The binding site on protein ApaG from Nitrosomonas eutropha posed a problem of mixed chemistry. Its strands presented nonpolar side chains alongside arginines, glutamines and a histidine, and an adjoining loop added a glycine and a glutamate. A binder had to cover the nonpolar surface while accommodating the polar groups around it.

Target sequence: MKNDQKYDIKVQVRTTYLQDQSDPAQEQYVFAYTITINNIGSVASQLVSRHWIITGGDGETREVRGLGVVGEQPLLKPGESFEYTSGTAISSIAGSMKGSYQMVAEDGFHFSVEIPEFILSVPRVLH

Starting minibinder, 81 residues: MTIKELILKFDEDFEKYGPLETLKRFLEDYEKMVAEAKTKEYKAKLIMVGYAVLYILEEEDSEEAVEGKEYLEELIERLRQ

Predicted complex (target, then binder):
Amino acid sequence: MKNDQKYDIKVQVRTTYLQDQSDPAQEQYVFAYTITINNIGSVASQLVSRHWIITGGDGETREVRGLGVVGEQPLLKPGESFEYTSGTAISSIAGSMKGSYQMVAEDGFHFSVEIPEFILSVPRVLH
Amino acid sequence: MTIKELILKFDEDFEKYGPLETLKRFLEDYEKMVAEAKTKEYKAKLIMVGYAVLYILEEEDSEEAVEGKEYLEELIERLRQ
């Protein structure tokens, strides 16, 4: 079934713990997150800015607002996708991220794409 | 300065200096790039950078921030002409 919505952006997230960049003795736990952004709508749309809320294991949050992603403002035609990897650090072995992208469609409509909360956790090691 | 360099510098400055100082630094670079912009395609990229900065600073309501955002809106309008 074809999607006839004008503005419809799908977001997929994968996370990886970066052991080599982490320092547990300093309570620094570094994660990569890889995001795939797919335009499944019928109008070309451009990602212009991002907003993240990062929650640590103690419940404290910090906000990140930034221009584009990875130095880019990708313009996605219908059916196109963009994938990028970036990183963040938290002070606990588990935490989460959620946020949004601010989009501008080529017809001039401004809209936001929600990114549902995803988990950042250090893999468990059993004896 | 390229568009990519402008984007990355804004994010770095925002983390280091916070919103007001970053806006000042951004406008110094942006106004030069606006003045030198020649092609429709390049102007369109600068417009989208400008919109993103307005989004990021939406909640900054000090007199200084409002003045800076108003100047940014003027620069965006110049690009549209």

All structures and binding outcomes below were computed, not measured. Each mutant was made from, and compared with, the best design up to that point, called the reference.

Bearing K4->L and Y55->N, the binder was predicted to bind far less strongly. In the reference, K4 on helix 1 lay against target G71 and formed a salt bridge with E72. Y55 on helix 3 covered target V48, Q102 and H110 and hydrogen-bonded to the histidine. The mutant could not be placed reliably, and the effects of its two mutations could not be separated.

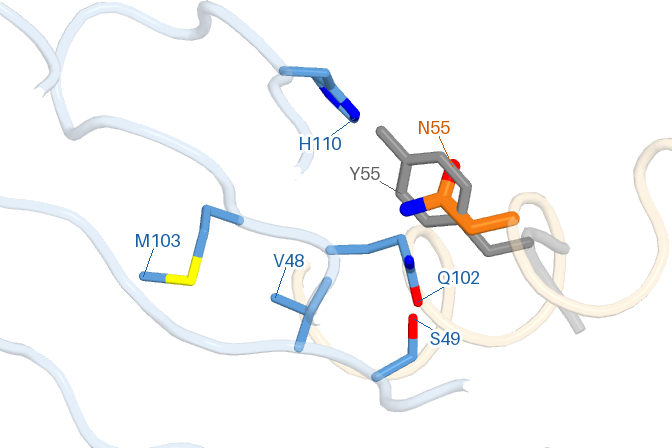
Y55->N is shown with target V48, S49, Q102, M103 and H110, with the old side chain gray, the new one orange and target residues blue. The close-ups each come from a single predicted structure, whose polar contacts are dashed; some don't hold up in repeat predictions, and the text doesn't count them.

Due to A52->M, the modelled interaction was severely undermined. A52 on helix 3 had fitted against target V48, S49 and L67. No dependable complex emerged with methionine, suggesting that this spot had too little room for a long side chain.

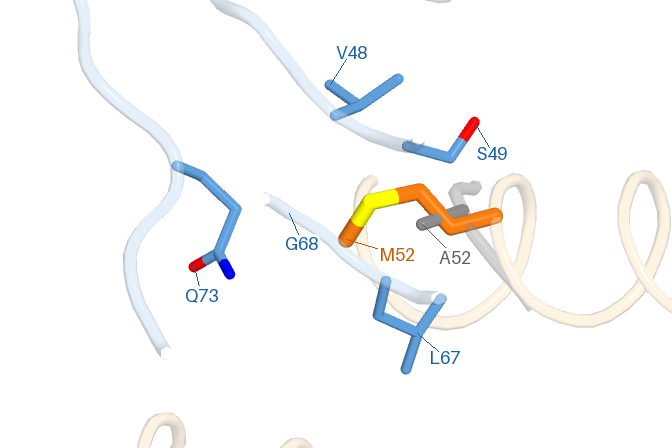
A52->M is shown with target V48, S49, L67, G68 and Q73.

When the binder took on V53->M, the result was essentially no change in predicted binding. Both side chains reached target L67 from helix 3, so this position apparently accommodated a longer nonpolar residue. Nearby contacts shifted without evident net cost, including loss of the hydrogen bond from binder D11 to the target L67 backbone.

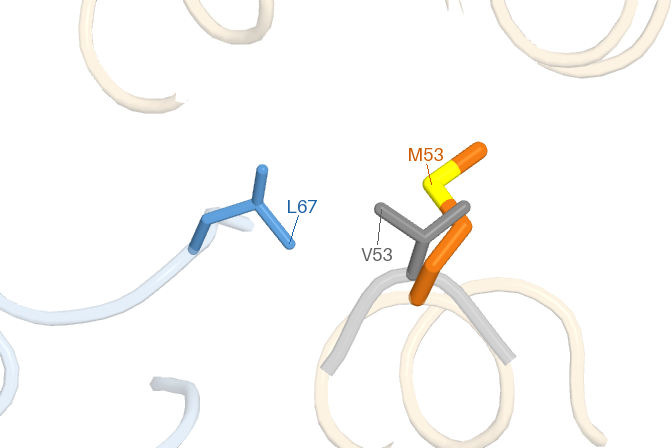
V53->M is shown with target L67.

Set against the reference, K4->R with D61->N had the advantage in computed binding, and both mutations were carried forward. Arginine kept lysine's contact with target G71 and salt bridge with E72, and added a hydrogen bond to the V70 backbone. Binder position 61, in a loop, made no lasting contact before or after. Arginine, with its several hydrogen-bond donors, was the likelier contributor, although neither mutation was tested alone.

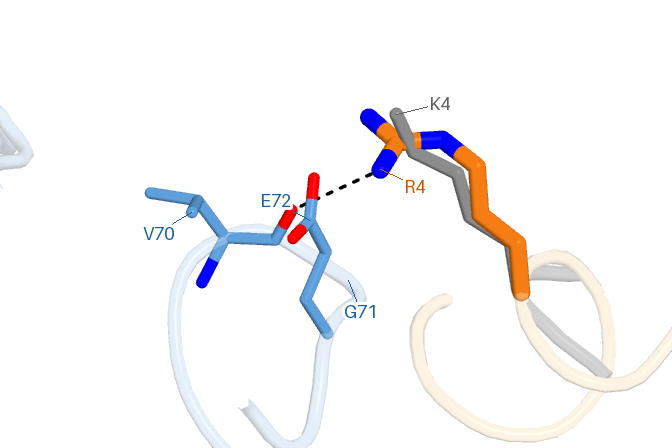
K4->R is shown with target V70, G71 and E72.

The binder carrying Y55->E underperformed the reference in predicted binding. Glutamate formed a hydrogen bond to target S49 and a salt bridge with R65, but gave up tyrosine's contacts with V48, Q102 and H110. The new polar pairings apparently could not replace a broad ring that both covered surface and supplied a hydrogen bond.

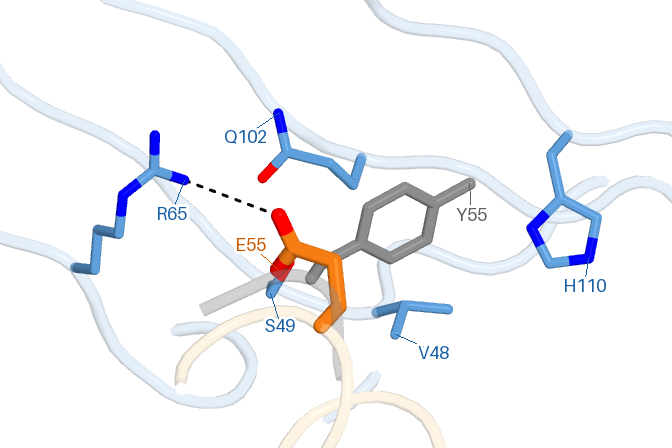
Y55->E is shown with target V48, S49, R65, Q102 and H110.

Bearing L8->K and Y51->I, the binder was expected to bind with about unchanged strength, and the reference stood. On helix 1, lysine rested on target G71 as leucine had, plausibly through its aliphatic stem. On helix 3, Y51 had leaned on target H110, whereas isoleucine only grazed V104 and H110. Both positions appeared tolerant.

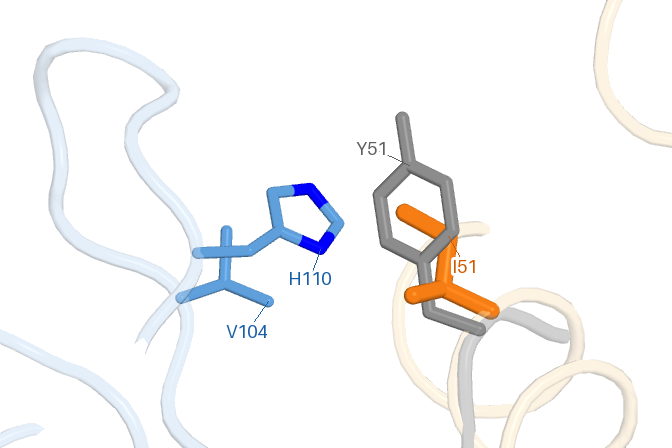
Y51->I is shown with target V104 and H110.

Due to R4->E and F14->K, the predicted interaction was greatly weakened. Glutamate still met target G71 but lost the V70 hydrogen bond and the salt bridge with E72, whose negative charge it now shared. Binder position 14 on helix 1 only brushed target R65 in either form, though lysine brought like charges together there too. Repulsion at either position may have contributed, as may binder M48's lost contacts with target Q46 and V48.

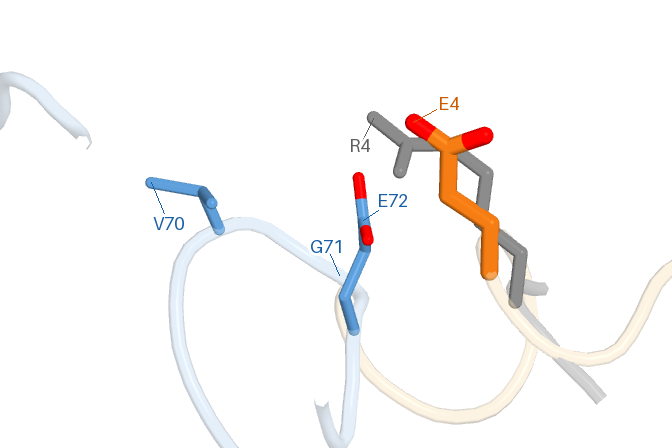
R4->E is shown with target V70, G71 and E72.

When the binder took on D11->N, computed binding hardly changed, and the mutation was not retained. Asparagine at this helix 1 position preserved the packing against target G66 and L67 and the hydrogen bond to the L67 backbone. It lacked aspartate's salt bridge with target R50, implying that the charge was dispensable.

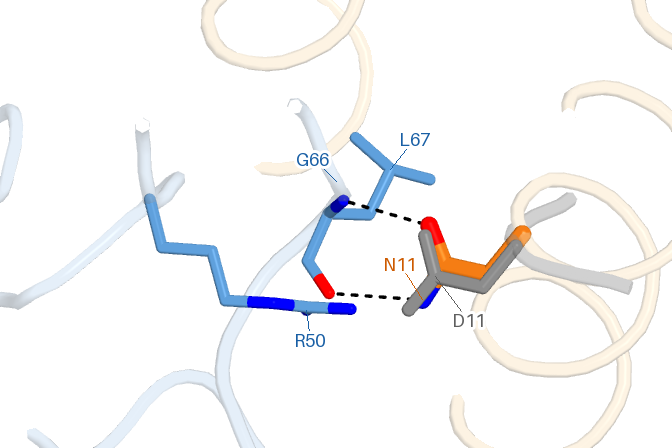
D11->N is shown with target R50, G66 and L67.

Between A44->H and the reference, the predicted advantage went to the mutant, which became the new reference. Alanine on helix 3 had made no consistent contact, whereas histidine hydrogen-bonded to target Q46. The longer, polar side chain probably helped by extending the interface.

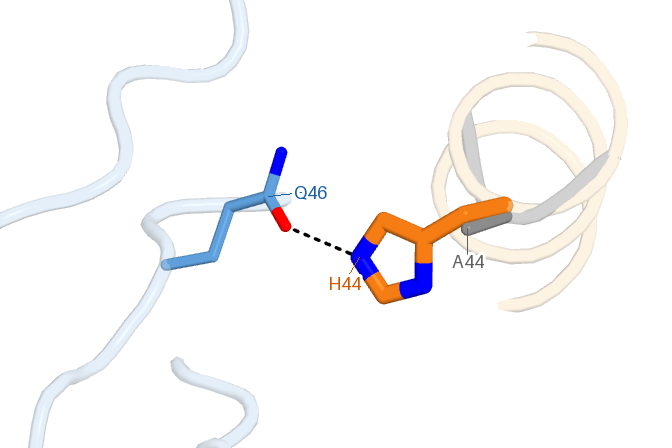
A44->H is shown with target Q46.

The binder carrying D11->M fell far short of the reference in modelled binding. Aspartate had engaged target R50, G66 and L67, but the mutant's position on the target was uncertain. Given that asparagine was tolerated, the likely cause was the loss of a compact polar group beside the target backbone, more than the loss of charge.

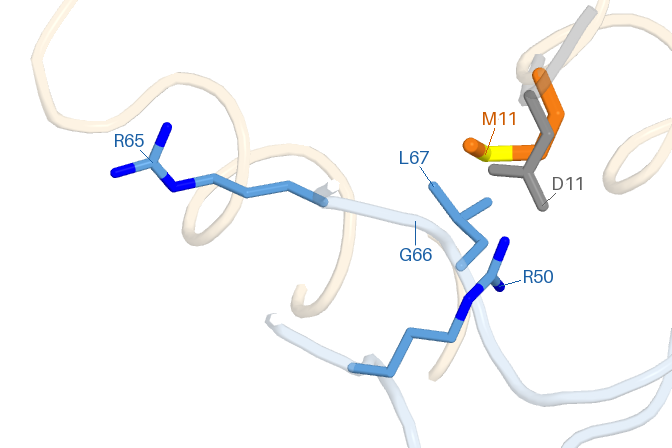
D11->M is shown with target R50, R65, G66 and L67.

Bearing M48->E and E59->Y, the binder was predicted to bind much less strongly. M48 on helix 3 had nestled among target Q46, V48 and V104, with a backbone hydrogen bond to Q73; glutamate scarcely reached any of them. In a binder loop, tyrosine replaced E59's salt bridge to target R65 with a glancing contact. Binder H44 also lost its bond to target Q46. A carboxylate was presumably ill suited to the valines, but either mutation could have driven the decline.

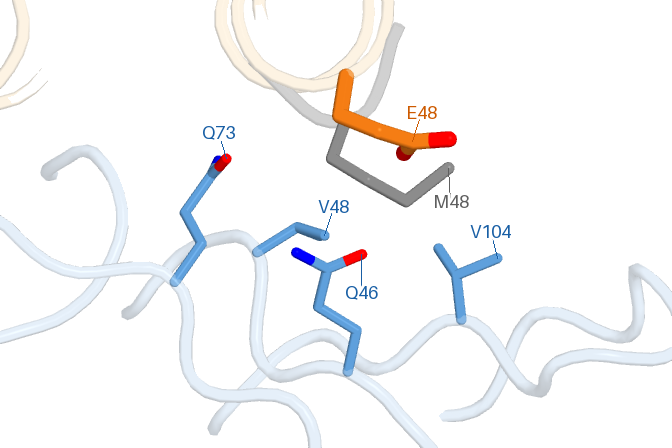
M48->E is shown with target Q46, V48, Q73 and V104.

Due to A52->G, the computed interaction was slightly reinforced, and glycine entered the reference. Alanine had rested on target V48 and L67, while glycine only skimmed these and S49. The contacts did not explain the gain, although it agreed with the crowding inferred from methionine.

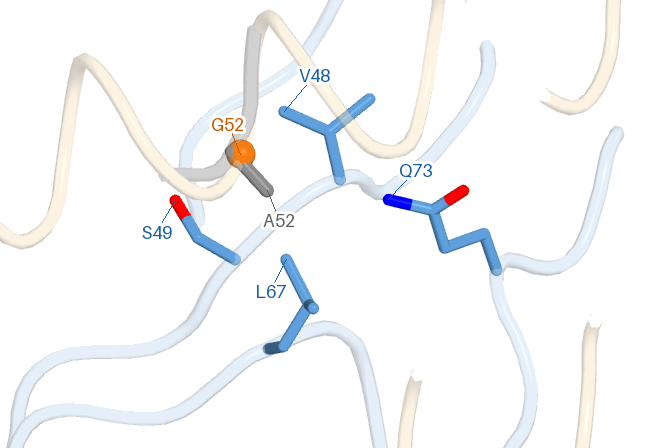
A52->G is shown with target V48, S49, L67 and Q73.

When the binder took on D11->W, the result was weaker predicted binding. Tryptophan lay against target V64 instead of engaging R50, G66 and the L67 backbone, and binder E59 lost its salt bridge with target R65. Like methionine, the bulky ring seemed a poor substitute for a short polar side chain.

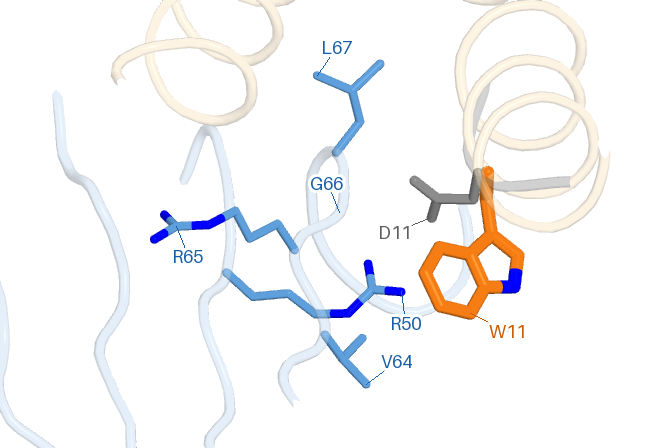
D11->W is shown with target R50, V64, R65, G66 and L67.

R4->Y against the reference was a tie in modelled binding, so arginine stayed. In this reference, R4 touched target G71 and bonded to the V70 backbone, without a steady salt bridge to E72. Tyrosine kept only the G71 contact, suggesting that neither the hydrogen bond nor the positive charge was essential.

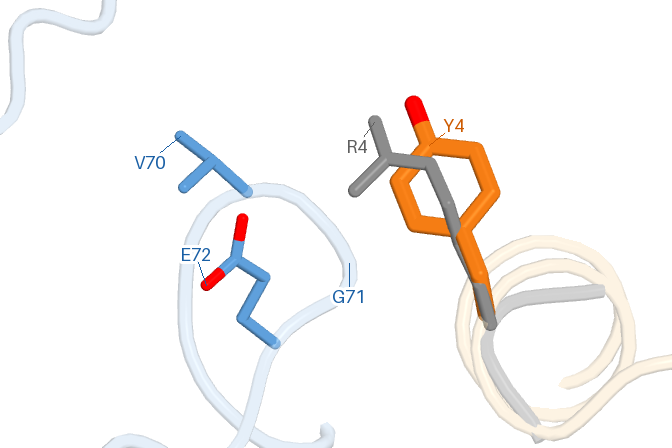
R4->Y is shown with target V70, G71 and E72.

The binder carrying D11->N and Y51->I roughly matched the reference in predicted binding and was not carried forward. Asparagine again kept the bond to the target L67 backbone without the R50 salt bridge. Isoleucine contacted target H110, where tyrosine had met both V104 and H110.

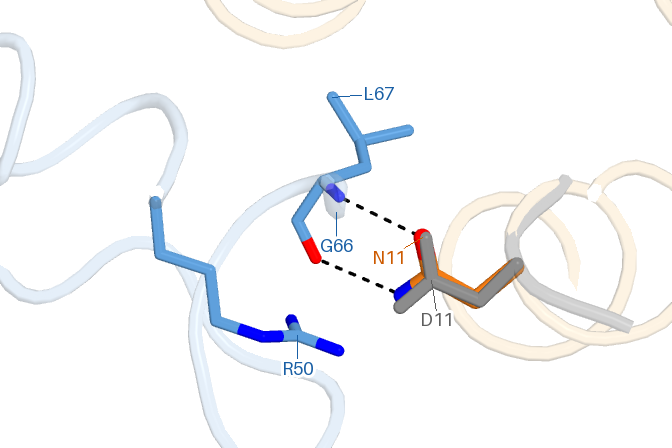
D11->N is shown with target R50, G66 and L67.

The best design overall combined K4->R, A44->H, A52->G and D61->N. It had a confidently modelled interface and was predicted to bind far better than the starting design.

Final sequence: MTIRELILKFDEDFEKYGPLETLKRFLEDYEKMVAEAKTKEYKHKLIMVGYGVLYILEEENSEEAVEGKEYLEELIERLRQ

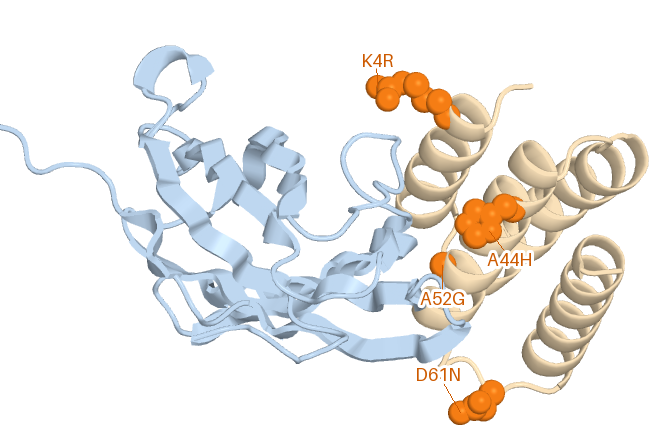
The final complex is shown with the target pale blue, the binder pale orange and side chains that differ from the start as orange spheres.

Overall, the predictions favored a binder that surrounded target L67 with nonpolar side chains from helices 1 and 3, here I7, F10, V53 and I56. On helix 1, they favored a short polar residue at position 11, aspartate or asparagine, facing the target backbone. Arginine or tyrosine served at position 4 against target G71.

On helix 3, they favored histidine at 44 for target Q46, glycine or alanine at 52, and tyrosine at 55 across target V48, Q102 and H110. Binder M48 over the target's valines and E59 opposite target R65 appeared worth keeping, though they were only changed together. Binder positions 8, 51 and 53 accepted the substitutions tried.

The predictions disfavored bulk at binder position 52, large nonpolar residues at 11 and glutamate at 55. On the less direct evidence of double mutants, they also argued against negative charge at 4 or 48.